# Reshaping a minibinder against a Veillonella isochorismatase family protein

The surface covered by our binder was largely hydrophobic: an exposed beta strand, flanked by helices bearing isoleucine and phenylalanine side chains. It belonged to an isochorismatase family protein from Veillonella, of which this sequence may be one domain.

The target: MNKKGNIMAQALIVIDIQEGLVKENPYNAKNFISNTKAIIQHFRDQNIEVIFIRHSEDEGLLATGSDNWQVYHELKPQENEKIWRNRFAQLKTTNEMLSIN

The starting minibinder, 82 residues long: QEFIAFVISNLSLGALSEEDRERVRRAAERIAELLRRAAPGEPVEVEAEVRSLDGKFPFIEFRFRPALGAEEIAEAFRRLLR

The predicted pose of the binder on its target:
């Protein structure tokens, strides 16, 4: 267990930035990926934990184990960085949380 | 003591109009409510704010004011996202 003291628990959470989803949105991809890489590097430089979230399907674009399912390669997830399953419901949770319809 | 989570997503908001920023603020509040419910034990205060790196790429900062230790709040957050 880490000492308490003055250290604040922090994490950068990178949600659903996966090969197949980046391919589906090519017009935004360059800027978005460039900015995302800069943000990830910024938090790595501050020794803040980086956690990747991956949406997983039984079949289809993001089928578990497929190339499209992988975290986008340019983000270069490190061996010590966690990759977790998206719990917020199947395909729709991230859209619903980041969009108010 | 606080636990701070910074969130970015494949649906991240590039250069944003004020209307887009307001949508992100509302979504951030919905996420904060879900995180409040995921926290174990005593009620946890969660605040959400849109931040940006160099004014370009937005991300969401969540601040948890825990009734429990930071590790318990982090575990609740991990449970919500698993």
């Amino acid at each position: 267990m880490n000492k308490k003291g003055n250290i604040m628990a922090q994490a950068l959470i990178v949600i659903d930035i996966q090969e197949g989803l980046v391919k589906e949105n090519p017009y935004n991809a360059k800027n978005f990926i460039s900015n995302t890489k800069a943000i990830i590097q910024h938090f790595r430089d501050q020794n803040i934990e980086v956690i990747f979230i991956r949406h997983s399907e039984d079949e289809g674009l993001l089928a578990t184990g497929s190339d499209n399912w992988q975290v986008y390669h340019e983000l270069k997830p490190q061996e010590n960085e966690k990759i977790w399953r998206n719990r917020f419901a199947q395909l729709k949770t991230t859209n619903e949380m980041l969009s108010i319809n | 003591q606080e636990f701070i989570a910074f969130v970015i997503s494949n649906l991240s908001l590039g250069a944003l109009s004020e209307e887009d920023r307001e949508r992100v603020r509302r979504a951030a509040e919905r996420i904060a409510e879900l995180l409040r419910r995921a926290a174990p034990g005593e009620p946890v205060e969660v605040e959400a704010e849109v931040r940006s790196l160099d004014g370009k790429f937005p991300f969401i900062e969540f601040r948890f004011r825990p009734a429990l230790g930071a590790e318990e709040i982090a575990e609740a957050f991990r449970r919500l996202l698993r």

Every structure and outcome here was computed rather than measured, resting on a prediction model's assessment of the interface.

At the outset, the binder's first strand paired with the target's strand through backbone hydrogen bonds from Ile4, Phe6 and Ile8. Nearby, Leu53, Phe57 and Phe59 gathered around target Ile39. Throughout, residues are the binder's unless marked as the target's.

## Round 1: p.Ala27Arg and p.Leu53Met

Ala27, in the first helix, touched target Met97, while loop residue Leu53 lay against target Ala38 and Ile39. Following these replacements, the target was predicted to be bound worse than by the starting design. No reliable pose emerged. Arginine may have suited its nonpolar neighbour poorly, but neither replacement was isolated.

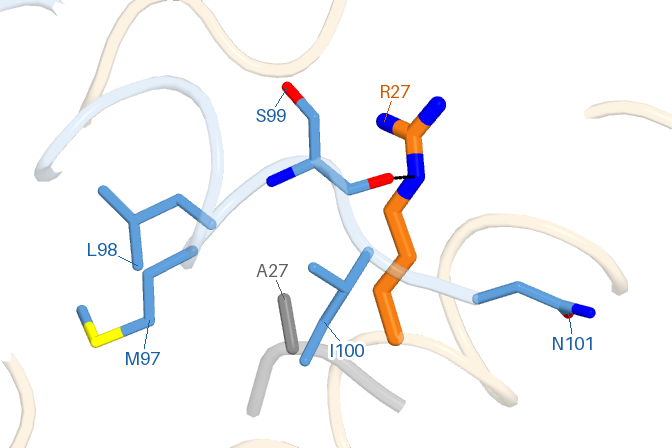
The p.Ala27Arg site beside target Met97, Leu98 and Ile100, with the old side chain gray, the new one orange and target residues blue. In every panel, a dashed line is a polar contact in that particular model; the description keeps to bonds found in a majority of the models.

## Round 2: p.Ala70Arg

Ala70, in the second helix, had no lasting contact with the target. Judged against the current lead, still the starting design, arginine conferred greatly diminished predicted binding. The binder could not be placed with confidence, leaving no contacts to explain why.

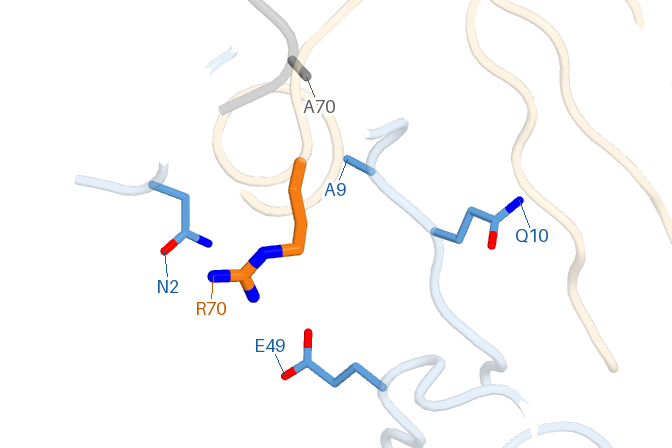
The p.Ala70Arg variant laid onto the earlier pose, with target Asn2, Ala9, Gln10 and Glu49.

## Round 3: p.Phe6Tyr and p.Phe57Arg

Phe6 rested against target Gln10, Leu12 and Phe43, and loop residue Phe57 against target Phe32, Asn35 and Ile39. The pair was a predicted gain for binding and became the current lead.

Tyr6 kept the ring's contacts and added a hydrogen bond to target Gln10. Arg57 lay along target Asn35, Ala38 and Ile39, and a shift brought Ile73 onto target Ile13. The new bond plausibly helped, though this round could not divide the credit.

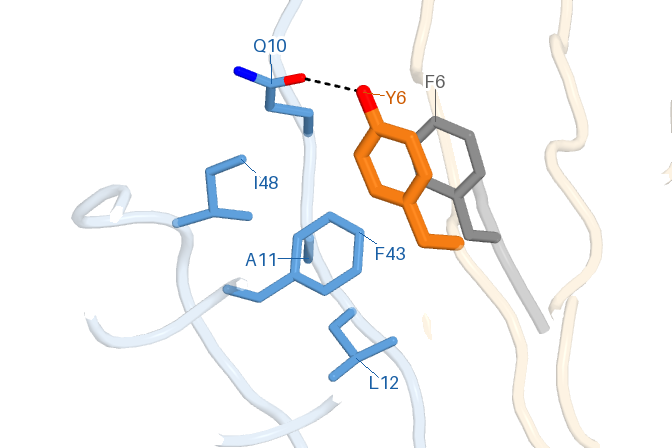
The p.Phe6Tyr site among target Gln10, Leu12 and Phe43.

## Round 4: p.Tyr6Phe and p.Ser9Arg

Tyr6 hydrogen-bonded to target Gln10, and Ser9, just past the strand, touched target Ile15. Against the current lead, modelled binding was far weaker. Phe6 kept its packing but lost that bond, while Arg9 still touched target Ile15 in a shifted pose. Both the missing hydroxyl and a bulky charge beside isoleucine could have contributed.

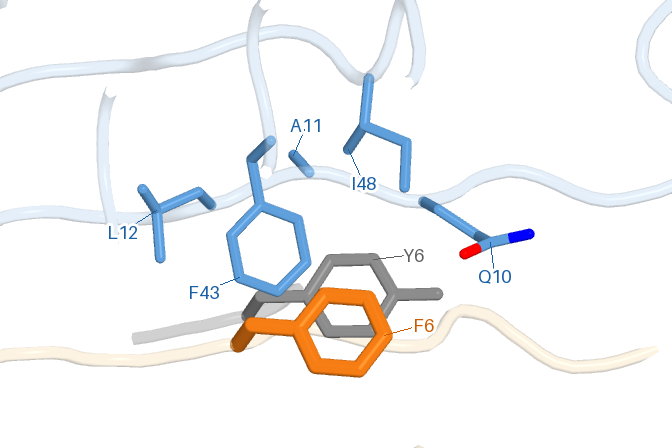
The p.Tyr6Phe site with target Gln10, Leu12 and Phe43.

## Round 5: p.Tyr6Ile and p.Glu72Gln

Tyr6 met target Gln10, Leu12 and Phe43; Glu72, in the second helix, had no regular partner. The change seemed to hurt predicted binding badly. Ile6 touched target Ala9, Leu12 and Phe43, and Gln72 stayed unengaged. Ile4 traded its backbone bonds with target Ala9 and Ala11 for bonding with target Gln10, suggesting that losing the ring disturbed the strand pairing.

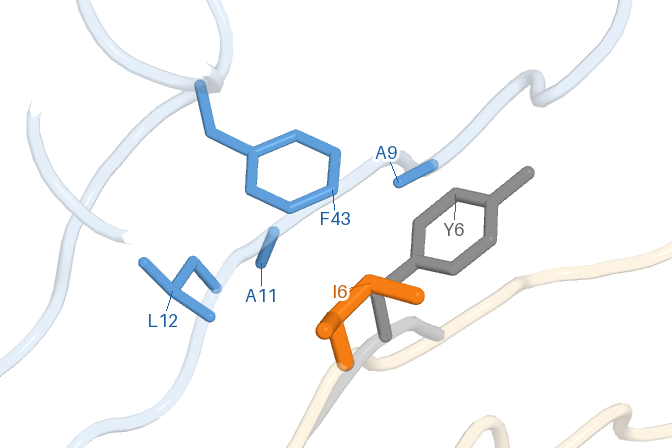
The p.Tyr6Ile site, old binder laid onto the new pose, with target Ala9, Leu12 and Phe43.

## Round 6: p.Val7Leu and p.Leu68Ala

Val7, in the first strand, touched target Ile15, whereas loop residue Leu68 made no consistent contact. Following these replacements, the target was expected to be bound far worse than by the current lead.

Leu7 still reached target Ile15, but the binder moved, gaining some contacts and losing others, including Leu13 with target Phe32. Perhaps beta-branched valine suited the strand better, or Leu68 supported the fold.

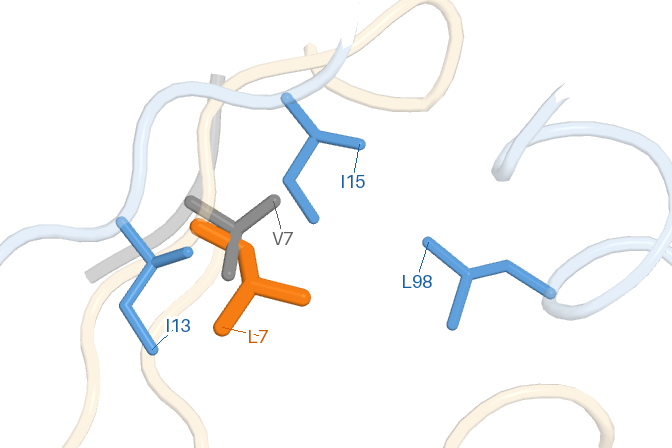
The p.Val7Leu site near target Ile13, Ile15 and Leu98.

## Round 7: p.Arg63Glu

Arg63, in the third strand, had no stable target partner. Judged against the current lead, glutamate conferred sharply diminished computed binding. No trustworthy pose remained. The contacts offered no explanation, although reversing a charge might have unsettled the binder itself.

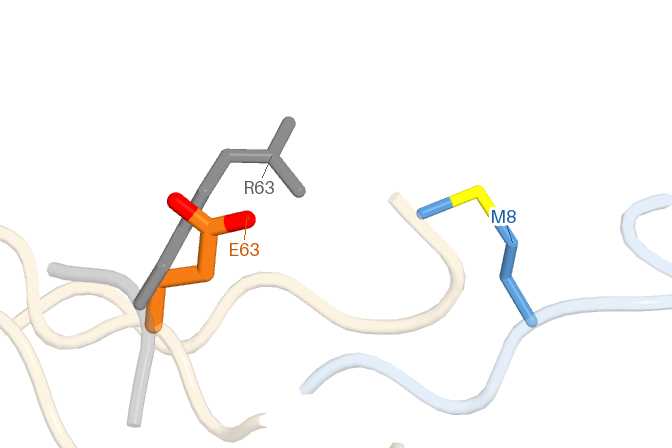
The p.Arg63Glu site with target Met8.

## Round 8: p.Ala74Phe and p.Phe77His

On the second helix, Ala74 touched target Ile53 and Phe77 touched target Ile15. The pair was a large loss for predicted binding. Phe74 met target Ile13, Ile51 and Trp84, His77 moved to target Phe88, and Tyr6 lost its bond to target Gln10. Extra bulk at 74 or polarity at 77 may have displaced the binder.

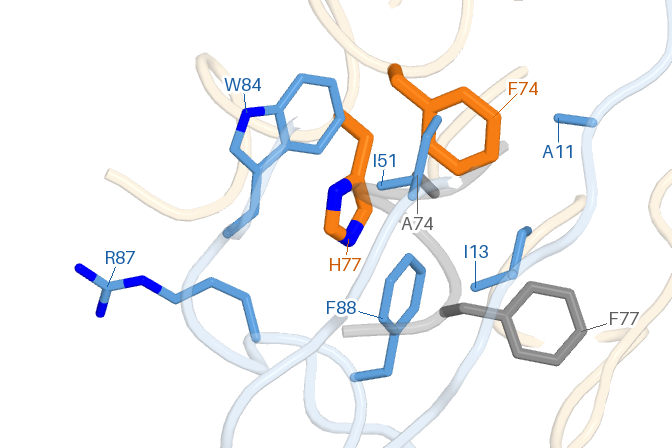
The p.Ala74Phe and p.Phe77His sites, old binder laid onto the new pose, with target Ile13, Ile51, Trp84 and Phe88.

## Round 9: p.Ala70Val and p.Glu75Phe

Along the same helix, Ala70 now rested on target Trp84 and Glu75 on target Phe88. Versus the current lead, modelled binding was about equivalent, and neither replacement was kept. Val70 added target Ile51 and Phe75 added target Leu91, so more hydrophobic contact was apparently not enough by itself.

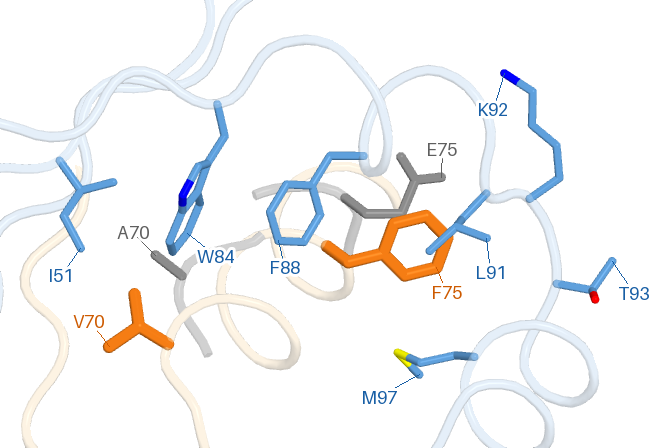
The p.Ala70Val and p.Glu75Phe sites with target Ile51, Trp84, Phe88 and Leu91.

## Round 10: p.Ala38Gly

The binder's Ala38, in the first helix, made no persistent target contact. The change seemed to do almost nothing to predicted binding, and the lead stood. Gly38 was equally detached, which probably explained the tolerance, although the pose moved and Ile73 left target Ile13.

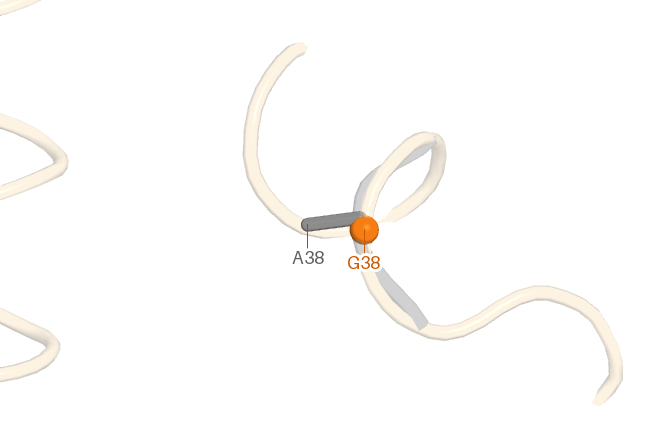
The p.Ala38Gly site, old binder laid onto the new pose, with no target residue close enough to draw.

## Round 11: p.Tyr6Phe

This replacement removed only the hydroxyl from Tyr6, the hydrogen-bonding partner of target Gln10. Following it, the target was predicted to be bound worse than by the current lead.

Phe6 preserved its packing and backbone bonds, but the side-chain bond vanished and the pose shifted. That pointed to a contribution from the hydroxyl itself, and suggested that p.Ser9Arg had deepened the loss in round 4.

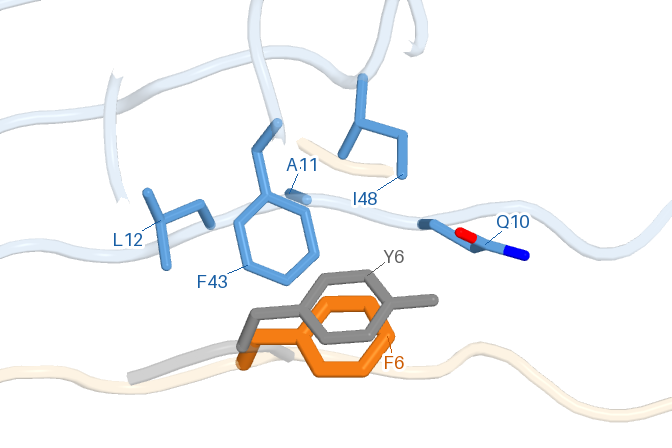
The p.Tyr6Phe site beside target Gln10, Leu12, Phe43 and Ile48.

## Round 12: p.Leu13Ser and p.Arg78Leu

Loop residue Leu13 touched target Phe32. Arg78, in the second helix, formed a salt bridge with target Asp16, hydrogen-bonded to target His55 and touched target Asn86. Judged against the current lead, the pair conferred essentially no change in computed binding and was set aside.

Ser13 still met target Phe32, while Leu78 lay against target Ile53, Asn86 and Phe88. Hydrophobic packing may have offset the lost polar bonds, or the replacements may have cancelled out.

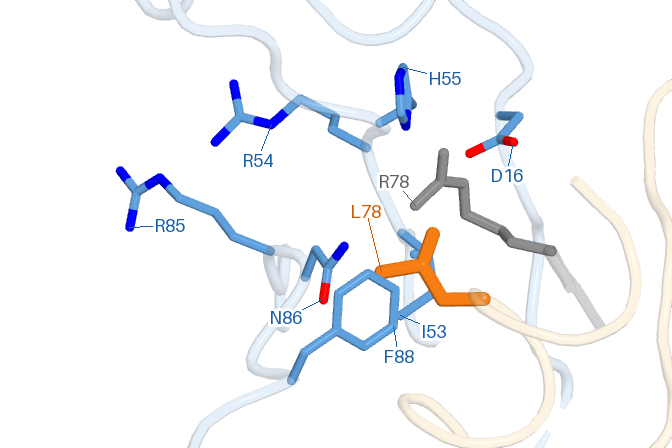
The p.Arg78Leu site among target Asp16, Ile53, His55, Asn86 and Phe88.

## Round 13: p.Phe3Leu and p.Tyr6Glu

In the first strand, Phe3 covered target Ala9 and Gln10, and Tyr6 covered target Gln10, Leu12 and Phe43. The pair was a heavy loss for modelled binding, and no dependable arrangement appeared. A carboxylate probably fitted badly beside leucine and phenylalanine, though losing the Phe3 ring could also have mattered.

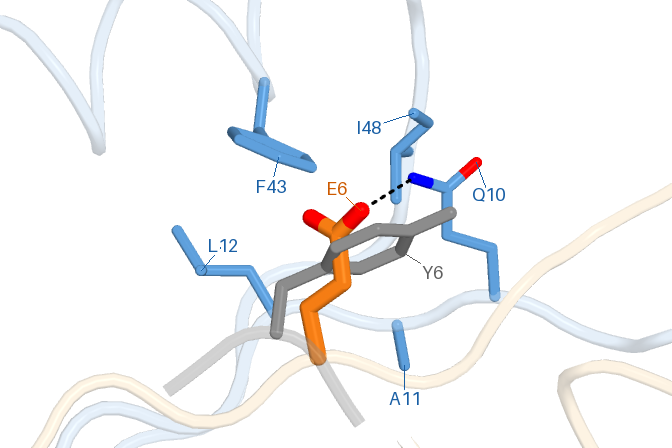
The p.Tyr6Glu site with target Gln10, Leu12 and Phe43.

## Round 14: p.Ala74Val and p.Arg78Leu

Ala74 touched target Ile53, and Arg78, one helical turn along, bonded to target Asp16 and His55. Against the current lead, predicted binding was stronger, and both replacements were carried forward.

In a shifted pose, Val74 reached target Ile13, Ile53 and Trp84, while Leu78 met target Ile53 and Phe88. Together they seemed to fill a hydrophobic patch. Round 12 hinted that valine mattered, but its Ser13 prevented a clean comparison.

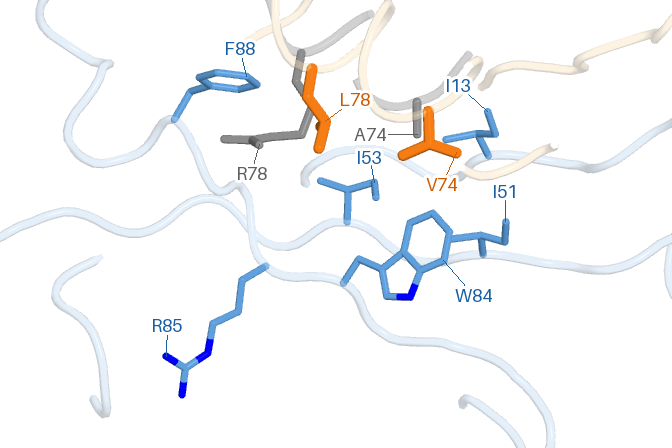
The p.Arg78Leu and p.Ala74Val sites, old binder laid onto the new pose, with target Ile13, Ile53, Trp84 and Phe88.

## Round 15: p.Ala70Arg

In the new lead, Ala70 only grazed target Trp84. The change seemed to leave predicted binding about where it was, and was not kept. Arg70 touched target Ile51 and formed a salt bridge with target Glu49, perhaps offset by repulsion from target Lys82. The contrast with round 2 suggested that its effect depended on the surrounding design.

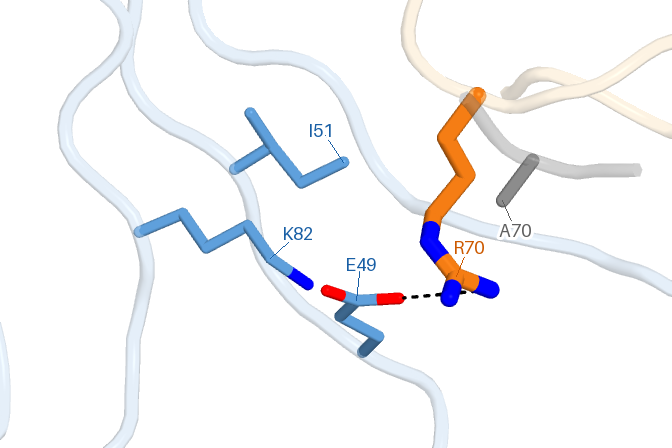
The p.Ala70Arg site near target Glu49, Ile51 and Lys82.

## Round 16: p.Glu2Asp and p.Leu53Arg

Glu2, near the amino terminus, brushed target Ala9, while Leu53 sat against target Ala38, Ile39 and His42. Following these replacements, the target was expected to be bound far worse than by the current lead. The binder's placement became uncertain. A charge on that mostly nonpolar helix face was the likelier cause, though it was not tested alone.

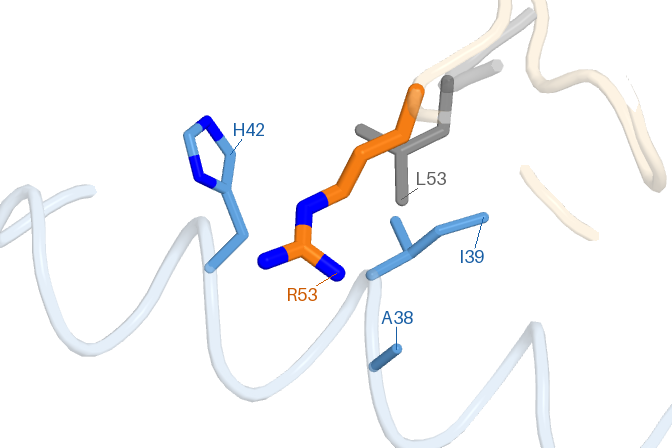
The p.Leu53Arg site with target Ala38, Ile39 and His42.

## Round 17: p.Leu80Val

Leu80, late in the second helix, had no sustained target contact. Judged against the current lead, valine conferred improved predicted binding, and this variant took over.

Val80 did not engage the target either, but Arg82 gained a salt bridge with target Asp16, the former partner of Arg78. The benefit therefore looked indirect, possibly reflecting how the end of the helix settled.

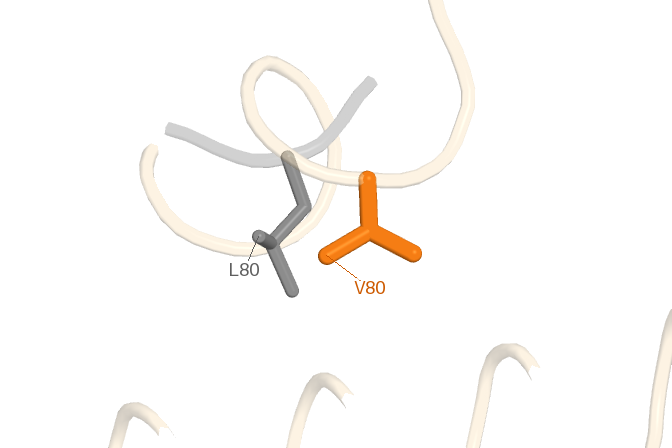
The p.Leu80Val site, with no target residue near enough to draw.

## Round 18: p.Ser12Leu and p.Ala70Arg

Loop residue Ser12 lacked a regular target partner, and Ala70 rested on target Trp84. The pair was roughly binding-neutral in the prediction, so the current lead remained. Leu12 found no partner, while Arg70 kept target Trp84 and again bridged to target Glu49. That salt bridge apparently added little.

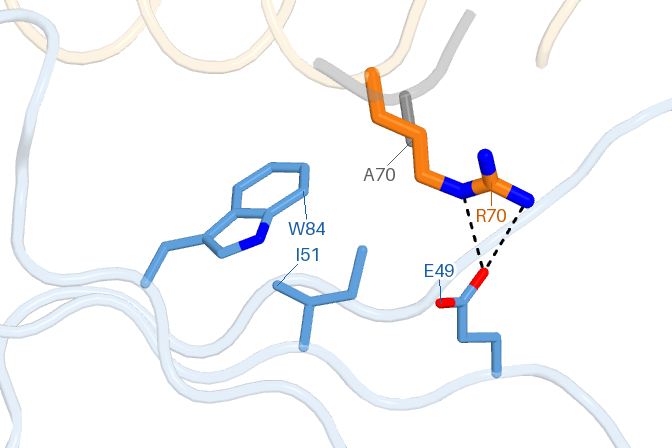
The p.Ala70Arg site beside target Glu49, Ile51 and Trp84.

## Round 19: p.Glu2Pro and p.Tyr6Leu

Glu2 skimmed target Ala9, while Tyr6 engaged target Gln10, Leu12 and Phe43. Relative to the current lead, the change seemed to hurt computed binding severely.

Pro2 made only glancing contacts, Leu6 merely brushed target Leu12 and Ile13, and positions 4 and 6 lost their backbone bonds to the target. The strand pairing seemed to have frayed, whether from the missing tyrosine, proline's rigid backbone or both.

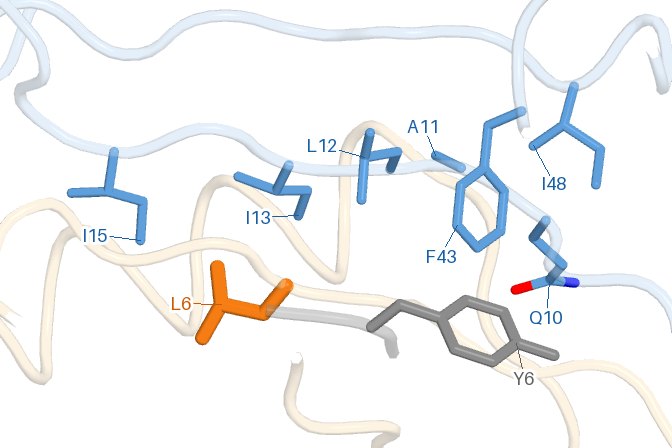
The p.Tyr6Leu site with target Gln10, Leu12, Ile13 and Phe43.

## The final design and what this target wanted

The best design came from round 17 and carried p.Phe6Tyr, p.Phe57Arg, p.Ala74Val, p.Arg78Leu and p.Leu80Val. Its interface was confidently modelled, and its predicted binding was far better than at the start.

The final sequence: QEFIAYVISNLSLGALSEEDRERVRRAAERIAELLRRAAPGEPVEVEAEVRSLDGKRPFIEFRFRPALGAEEIVEAFLRVLR

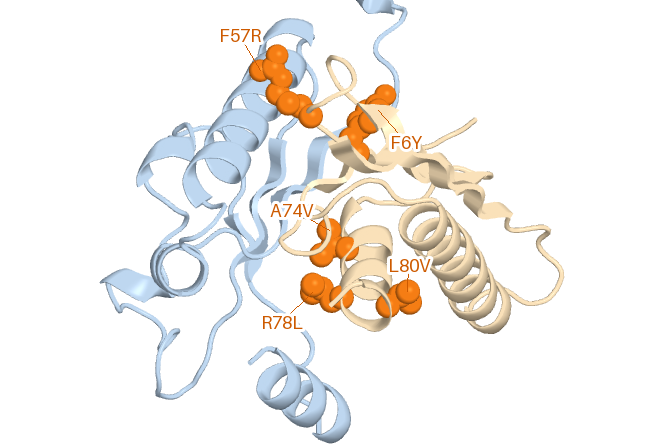
The whole final complex, target pale blue and binder pale orange, with side chains that differ from the start as orange spheres.

The predictions favored an intact strand pairing, with Ile4, Tyr6 and Ile8 bonded to the backbone of target Ala9, Ala11, Ile13 and Ile15. At position 6 they preferred tyrosine, which offered a ring for target Leu12 and Phe43 and a hydroxyl for target Gln10.

Around that strand, they favored hydrophobic cover: Leu53 and Phe59 over target Ile39, with Arg57 alongside, and moderately sized aliphatic side chains at 74 and 78 against target Ile53, Trp84 and Phe88. Salt bridges joined Glu71 to target Arg87 and, with valine at 80, Arg82 to target Asp16.

They argued directly against removing the Tyr6 hydroxyl or reversing the charge at 63. Less certainly, because the replacements came in pairs, they disfavored nonaromatic residues at 6, leucine at 7, arginine at 9 or 53, and phenylalanine at 74 combined with histidine at 77.